Student: How does a binder grip a site that mixes exposed backbone, charges and greasy side chains? The target is the large ribosomal subunit protein eL18 from a Nitrososphaeria archaeon.

Its sequence is: MKKKSENPVLKETIEALKKVAEGRNEAFWSSVLEKLSSPRSRMSVVNVGKISRLTKENDLVLVPGKLLGGGLIDHPVKVGALSASRSAVEKITAVGGSVMSLTDLAKQNPRGSGIIVMGG

The starting binder, a 92-residue minibinder, is: MEDEELTEEEEELFQELLRDKAVRRIMRRLMESGNSEELYNYFILAVRQVARENFGEDAEVSEEAVERVLRKYRRRMRRYRRRDEGGEEEEQ

Co-folded model of the target and the binder:
């Protein structure tokens, strides 16, 4: 079993995503749940520089692991992440983007349409 | 205004900034929009990050040096645009 016992935020995130995946069978969110069950995926790192290179203005991005501030981002994106460093949030916000929880991203996009998954 | 010439160190930094696609795009955003304090503060951070990456963790860049660099970029873009356009500037 052991997905090590995590902080309450991870547990709440998994419960919320289970409801989205179960309620109406969203394959996207089921695959995200599988990534969150893996410590390797949760430990993966995505820096804002990578996001900048691989996205266009106003893309939706999901990071099942850690969003960090390495590099530079030059256009707005909306990012849902399991965790985010202060530096990453500041850089993304400065160019007009936003960072949110995975739960909030799922509420806004229950079907997962158009979400680009990075890491994991 | 004051002396607009860059020091040797500032000139080296300017060239490194021009090599960085993200920094060039940030500079362009600063040219296109009004005064966004958030974007300008981010540009200062970006310049300092490039400086540390290329000249050492002890590299320091004053806000005044950042302003000189940005002003040089503005002049360069005006000359480039003037030559390219030929004088028409109404609608693009």
């Amino acid at each position: 079993m052991k997905k090590k016992s995590e902080n309450p935020v991870l547990k709440e995130t998994i419960e919320a995503l289970k409801k989205v995946a179960e309620g109406r069978n969203e394959a996207f969110w089921s695959s995200v749940l599988e990534k969150l069950s893996s410590p390797r995926s949760r430990m993966s790192v995505v820096n804002v520089g990578k996001i900048s290179r691989l996205t266009k203005e106003n893309d939706l991005v999901l990071v099942p692991g850690k969003l960090l501030g390495g590099g530079l981002i030059d256009h707005p994106v909306k990012v849902g992440a399991l965790s985010a460093s202060r530096s990453a949030v500041e850089k993304i916000t400065a160019v007009g983007g936003s960072v949110m929880s995975l739960t909030d991203l799922a509420k806004q996009n229950p079907r997962g349409s158009g979400i680009i998954v990075m890491g994991g | 205004m004051e002396d607009e010439e860059l020091t040797e160190e500032e000139e080296e930094l300017f060239q490194e900034l021009l090599r960085d696609k993200a920094v060039r795009r940030i500079m362009r955003r600063l040219m296109e929009s009004g005064n966004s304090e958030e974007l300008y503060n981010y540009f200062i951070l970006a310049v300092r990050q490039v400086a540390r990456e290329n000249f050492g963790e002890d590299a320091e860049v004053s806000e005044e040096a950042v302003e000189r660099v940005l002003r040089k970029y503005r002049r360069r873009m005006r000359r480039y645009r003037r030559r390219d356009e030929g004088g028409e500037e109404e609608e693009q």

Tutor: Polar groups need partners to replace the water they lose, while nonpolar ones need a close fit. Here the target offers a loop running from Gly71 to Pro76, Glu57 in another loop, and Lys91, Ala94 and Val95 on a helix. The binder faces them with its second and third helices. Every structure and outcome we discuss is computed, not measured.

Student: Do R25H and Q49N together help or hurt?

Tutor: They hurt badly, by prediction. The binder's Arg25, in helix 2, forms a salt bridge with the target's Asp74. Its Gln49, in helix 3, hydrogen-bonds to the target's Lys91 and Gly71 backbone. The candidate has no reliable placement. Histidine is mostly uncharged and asparagine is shorter than glutamine, so either swap could be responsible.

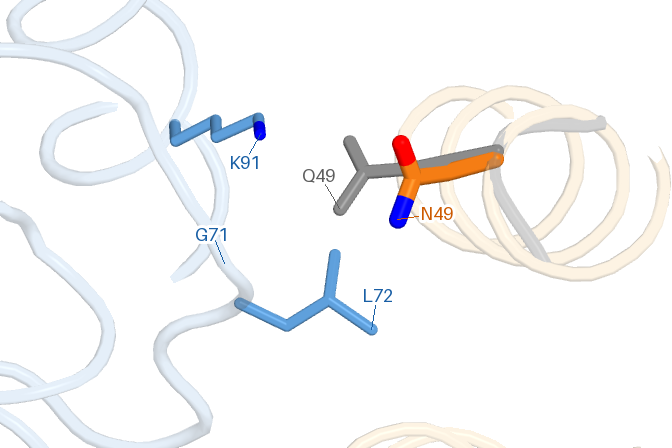
Q49N overlaid on the earlier pose near Gly71, Leu72 and Lys91, with the old side chain gray, the new one orange and target residues blue. Each close-up shows one of several predicted models, with close polar atoms joined by dashes; only those that persist from model to model count as bonds in the text.

Student: Could V23L with R29K give the binder a tighter hold?

Tutor: No, the predicted hold is looser. In helix 2, Val23 grazes the target's Leu72, and Arg29 hydrogen-bonds to the backbone of its Asp74. The new pose is uncertain. Lysine keeps the charge but lacks arginine's broad hydrogen-bonding head, which may matter, as may leucine's extra bulk.

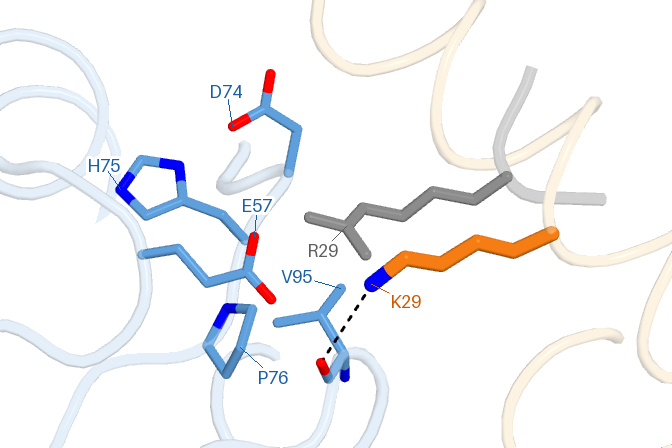
R29K beside the target's Glu57, Asp74 and His75.

Student: Do N35K and K72R strengthen binding?

Tutor: Yes, they strengthen predicted binding, and this candidate becomes the running best. Neither binder position, 35 in a loop or 72 in helix 4, has a steady target contact before or after. The binder's Ala22 does gain packing against the target's Asp74, so the effect may be indirect.

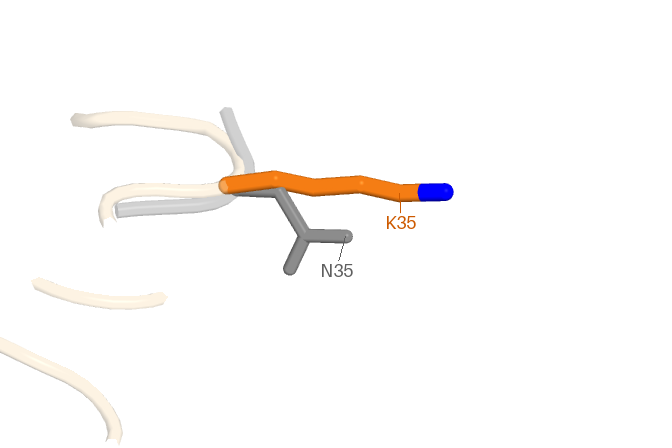
N35K, with no target residue close enough to draw.

Student: Will the target be bound less tightly after E16K, D20H and Y73F?

Tutor: No, more tightly in the prediction, so all three carry forward. Binder positions 16, in helix 1, and 73, in helix 4, make no lasting target contact either way. In a loop, His20 brushes the target's Leu72, where Asp20 had no steady partner. So faint a touch hardly explains the gain.

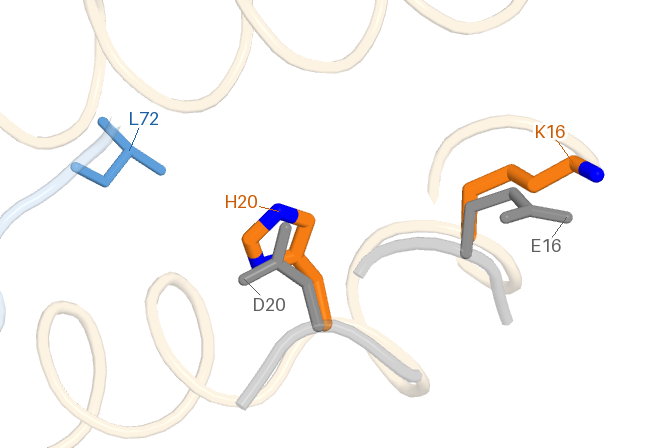
D20H and E16K, shown with the target's Leu72.

Student: Does E38T help or hurt?

Tutor: It is predicted to help, and joins the running best. In helix 3, Glu38 lies against the target's Thr93 and Ala94. Thr38 keeps only Ala94, while the neighboring Leu39 gains packing on the target's Val95. A compact, uncharged side chain probably lets this helix settle against the target's nonpolar patch.

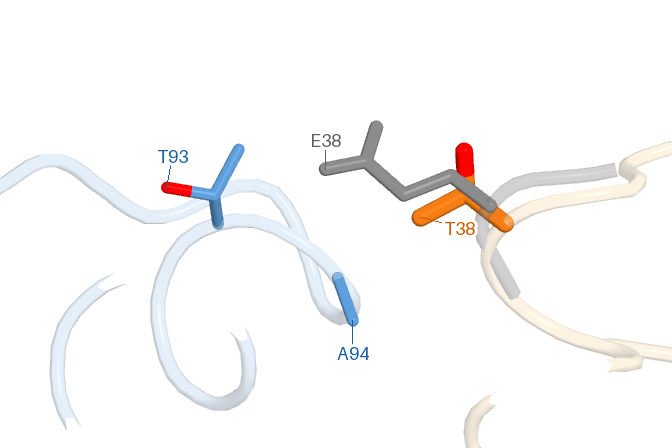
E38T beside the target's Thr93 and Ala94.

Student: Could A22V with T38A tighten the hold?

Tutor: No, the modelled hold is much looser. In helix 2, Val22 keeps alanine's contacts with the target's Leu72 and Asp74 and adds Ile73. But Ala38 only skims the target's Ala94, and Leu39 loses Val95. Valine may crowd the loop, or alanine may be too small to replace threonine. An added contact is no guarantee of a better fit.

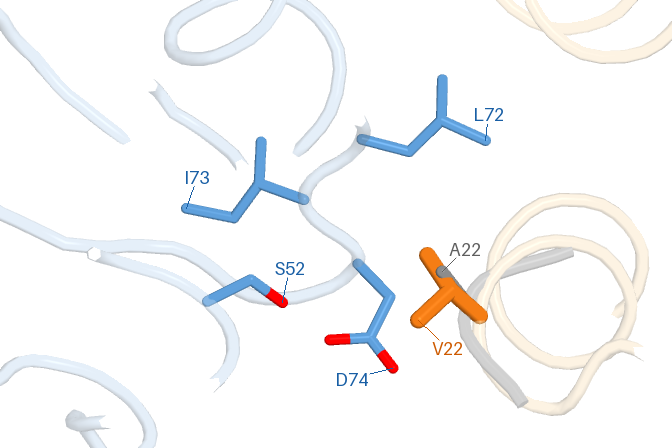
A22V beside the target's Leu72, Ile73 and Asp74.

Student: Do E12R and V47L strengthen binding?

Tutor: Yes, computed binding is stronger, and both enter the running best. Position 12 in helix 1 and position 47 in helix 3 have no steady target partner before or after, so contacts don't explain it. Leucine does generally suit helices better than valine.

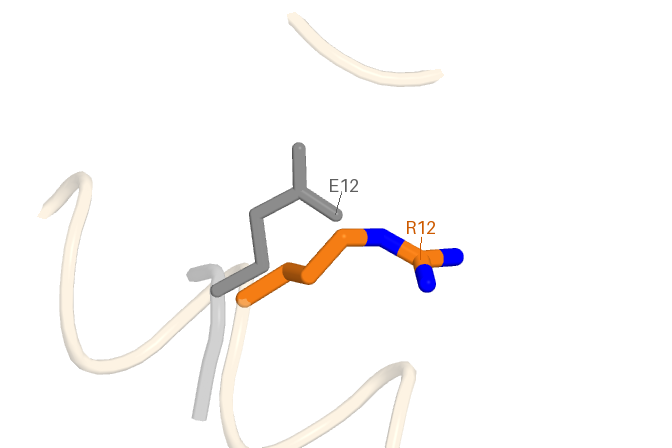
E12R, with no target residue within drawing range.

Student: Will the target be bound less tightly after I26M and N41I?

Tutor: Yes, far less tightly, the prediction says. Ile26 in helix 2 rests against the target's Asp74, while Asn41 in helix 3 has no regular target contact. With both swapped, the binder finds no convincing pose, and this candidate cannot separate their effects.

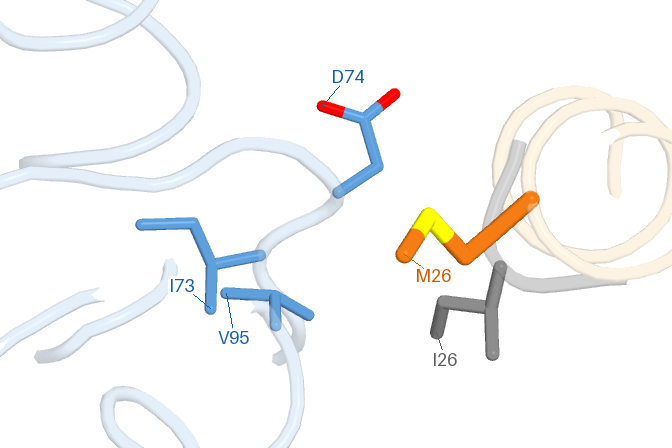
I26M near the target's Ile73, Asp74 and Val95.

Student: Does I26M alone help or hurt?

Tutor: It hurts greatly in the model. This swap is enough to turn a pose with Ile26 against the target's Asp74 into an uncertain one. Both side chains are nonpolar, so shape is the likely issue: branched isoleucine is compact, and methionine is long and flexible.

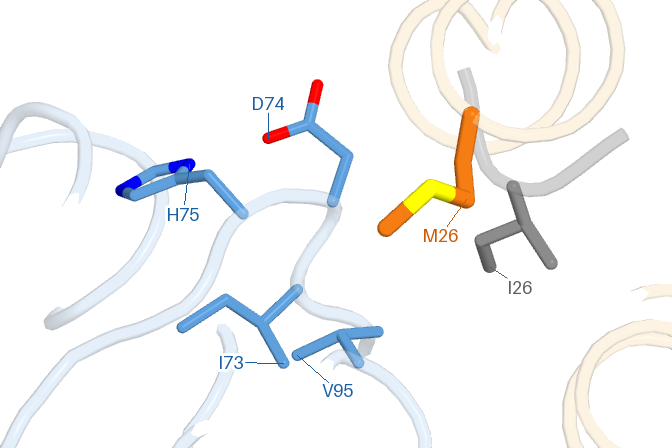
I26M alone, with the target's Ile73, Asp74, His75 and Val95.

Student: Could pairing A22V with I26M give a tighter hold?

Tutor: No, a far looser one is predicted. Ala22 and Ile26, a helical turn apart, both meet the target's Asp74, and the swapped pair cannot be placed with confidence. I26M already does that alone, so we learn only that valine doesn't rescue it.

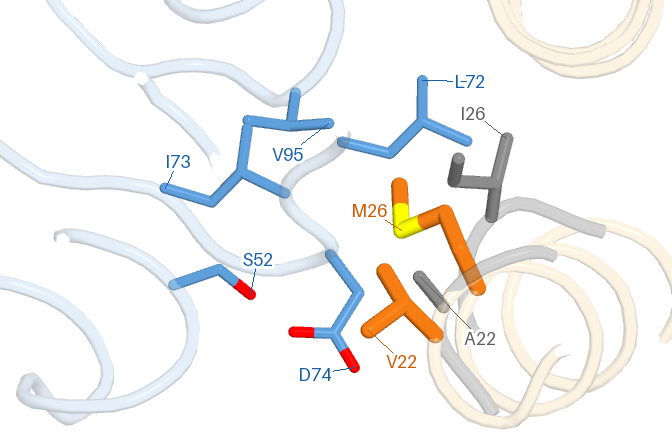
A22V and I26M near the target's Leu72, Ile73 and Asp74.

Student: Does Y42H strengthen binding?

Tutor: No, predicted binding gets much weaker. Tyr42, in helix 3, packs against the target's Leu72, Lys91, Ala94 and Val95 and hydrogen-bonds to its Ile73 backbone, spanning loop and helix. With histidine, no dependable pose emerges. The smaller, more polar ring probably cannot both fill that space and reach the backbone.

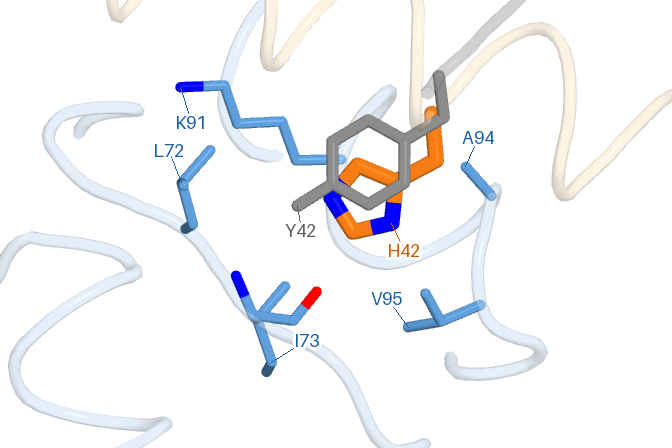
Y42H among the target's Leu72, Ile73, Lys91, Ala94 and Val95.

Student: Will the target be bound less tightly after K21R, A22V and Q49T?

Tutor: Yes, much less tightly, as modelled. Lys21, in a binder loop, just brushes the target's Asp74, Ala22 sits against the same target loop, and Gln49 links the target's Gly71 and Lys91. The candidate's position is unresolved. Threonine may be too short for that link, and valine may be too bulky, but no swap is isolated.

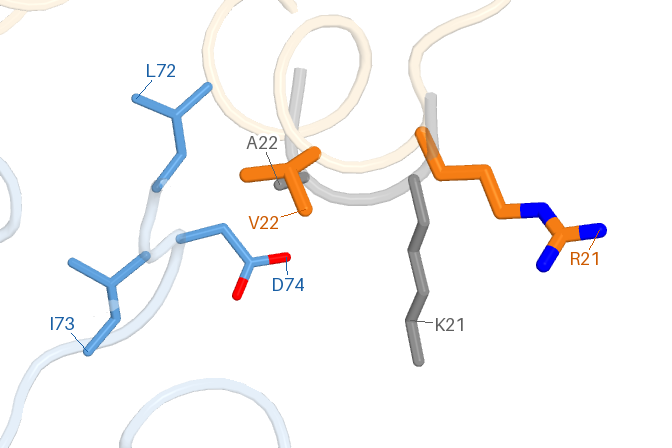
A22V and K21R near the target's Leu72, Ile73 and Asp74.

Student: Do R29W, L39R and A46S help or hurt?

Tutor: They hurt severely, by prediction. In the running best, Arg29 forms a salt bridge with the target's Glu57 and packs on Asp74 and His75, besides its backbone hydrogen bond. In helix 3, Leu39 meets the target's Val95 and Ala46 its Leu72. The swaps leave no trustworthy pose. They remove the charge facing Glu57 and put polar groups against nonpolar partners, and either could be costly.

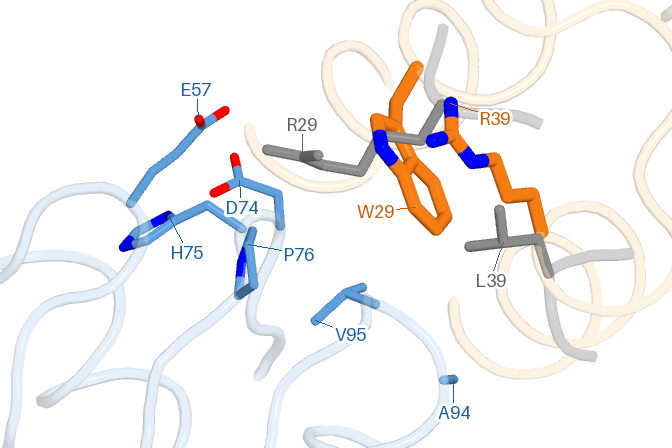
R29W and L39R near the target's Glu57, Asp74, His75 and Val95.

Student: Could V23Y, R25H and A46P tighten the hold?

Tutor: No, the expected hold is far looser. Val23 and Ala46 lie by the target's Leu72, and Arg25 pairs with its Asp74, but the new arrangement is in doubt. Tyrosine adds bulk, histidine largely gives up the charge, and proline tends to break helices. Any could contribute.

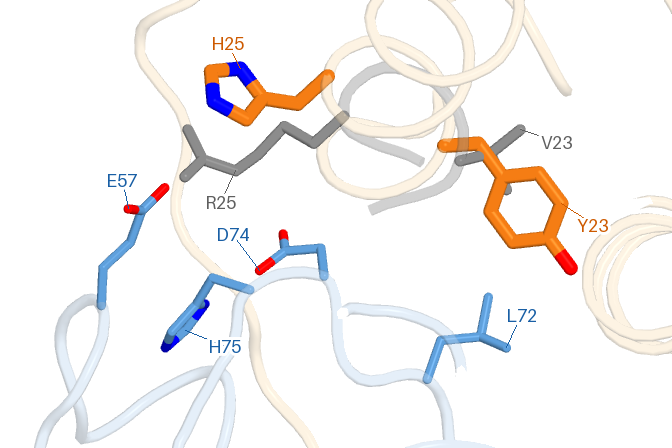
R25H and V23Y overlaid on the earlier pose, near the target's Glu57, Leu72 and Asp74.

Student: Do R29M and A46G strengthen binding?

Tutor: No, computed binding is much weaker. Met29 lies against the target's Val95, giving up arginine's contacts with Glu57, Asp74 and His75. Gly46 scarcely reaches the target's Leu72, which alanine's methyl group packs against. Both losses plausibly matter, and the new greasy contact doesn't make up for the changes.

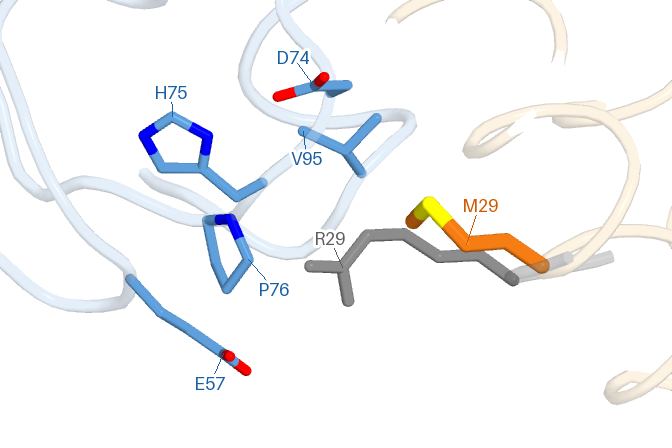
R29M with the target's Glu57, Asp74, His75 and Val95.

Student: Will the target be bound less tightly after T38E and Q49R?

Tutor: Yes, far less tightly in the prediction. Thr38 rests on the target's Ala94 and Gln49 bonds to its Gly71 and Lys91, whereas the candidate has no clear pose. T38E undoes a favorable swap, and arginine would probably bring a positive charge close to Lys91.

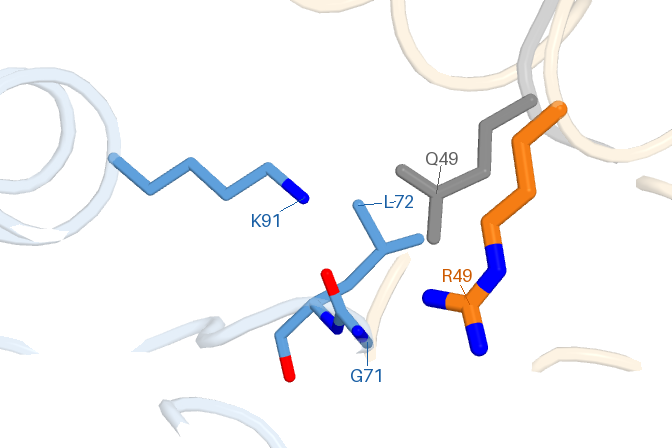
Q49R overlaid on the earlier pose near the target's Gly71, Leu72 and Lys91.

Student: Do R29F, Y42Q and Q49F help or hurt?

Tutor: They are predicted to hurt a great deal. All three original side chains hydrogen-bond to the backbone of the target's loop, and without them the placement is unreliable. Phenylalanine's ring cannot make those bonds, and glutamine lacks tyrosine's flat packing surface, though the blame can't be divided.

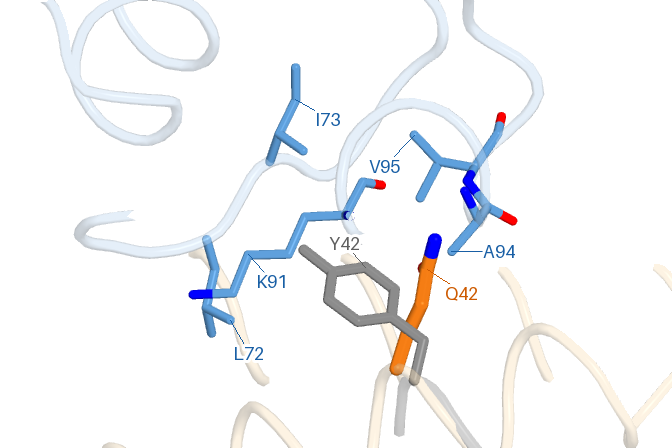
Y42Q among the target's Leu72, Ile73, Lys91, Ala94 and Val95.

Student: Could A22H with Y42V give a tighter hold?

Tutor: No, the modelled hold is much looser, and the binder shifts. His22 packs against the target's Gly71 and Leu72 and hydrogen-bonds to the Leu72 backbone, but leaves Asp74. Val42 keeps only Leu72 of tyrosine's partners. The binder's Val23 and Ile26 now pack on Leu72 too, while Arg29 abandons Glu57 and takes over the Asp74 salt bridge from Arg25. Gathering around Leu72 seems a poor substitute for spanning loop and helix.

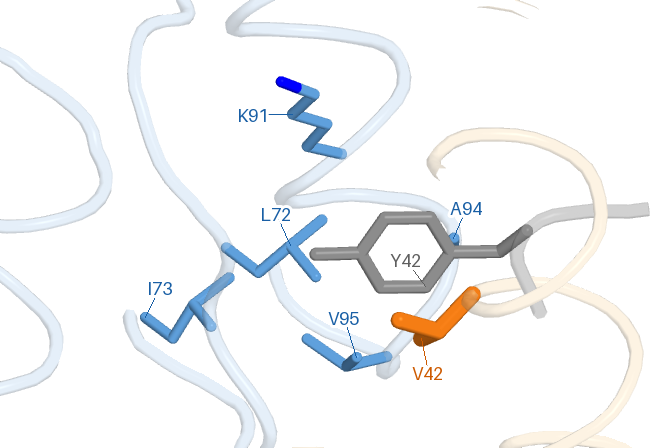
Y42V with the target's Leu72, Ile73, Lys91, Ala94 and Val95.

Student: Do V23T, R25D and Y42F strengthen binding?

Tutor: No, predicted binding gets far weaker, with no settled pose. Threonine adds polarity where Val23 grazes the target's Leu72, and aspartate replaces Arg25's attraction to Asp74 with likely repulsion. Phenylalanine lacks the hydroxyl that presumably bonds Tyr42 to the target's Ile73 backbone, but this candidate doesn't test that loss alone.

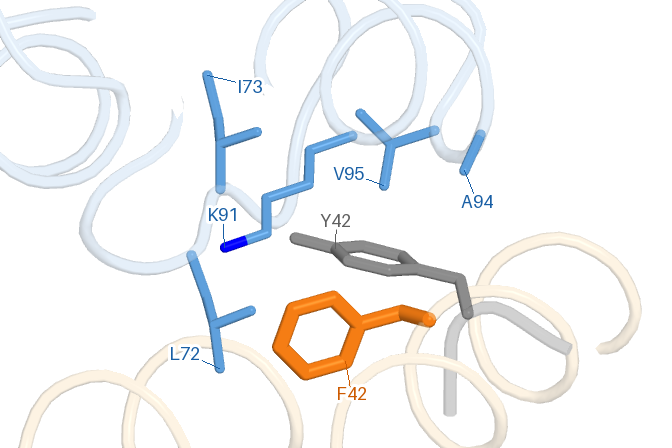
Y42F amid the target's Leu72, Ile73, Lys91, Ala94 and Val95.

Student: Which design is best overall?

Tutor: The one carrying E12R, E16K, D20H, N35K, E38T, V47L, K72R and Y73F. It is predicted to bind far better than the start, with a confidently modelled interface.

Its sequence is: MEDEELTEEEERLFQKLLRHKAVRRIMRRLMESGKSETLYNYFILALRQVARENFGEDAEVSEEAVERVLRRFRRRMRRYRRRDEGGEEEEQ

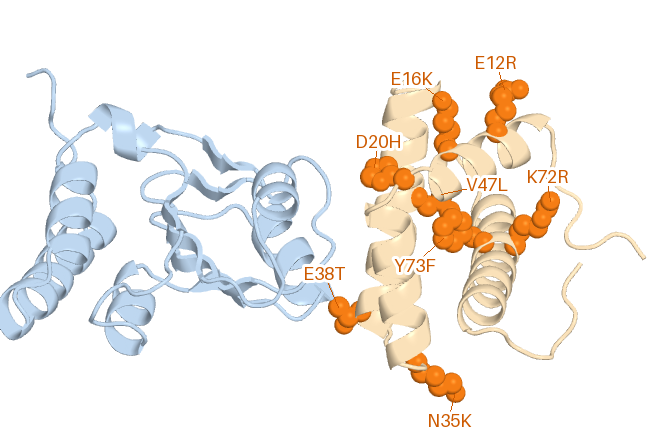
The final complex, with the target pale blue, the binder pale orange and side chains that differ from the start as orange spheres.

Student: So what does this target want from a binder?

Tutor: The predictions favor tyrosine at binder position 42, bridging the target's loop and helix, isoleucine at 26 against Asp74, and threonine over glutamate at 38 beside Ala94. Single swaps support those choices.

With less certainty, since the swaps came in groups, they favor arginines at 25 and 29 for the target's Asp74 and Glu57, and glutamine at 49 for its Lys91 and Gly71 backbone. Small alanines at 22 and 46 fit against the target's Leu72, and leucine at 39 covers its Val95.

Swaps away from the interface can improve predicted binding, for reasons the contacts leave unclear. At the interface, the predictions argue against shrinking Tyr42, trading Ile26 for methionine, removing the arginines' charges, or giving up hydrogen bonds to the target loop's exposed backbone.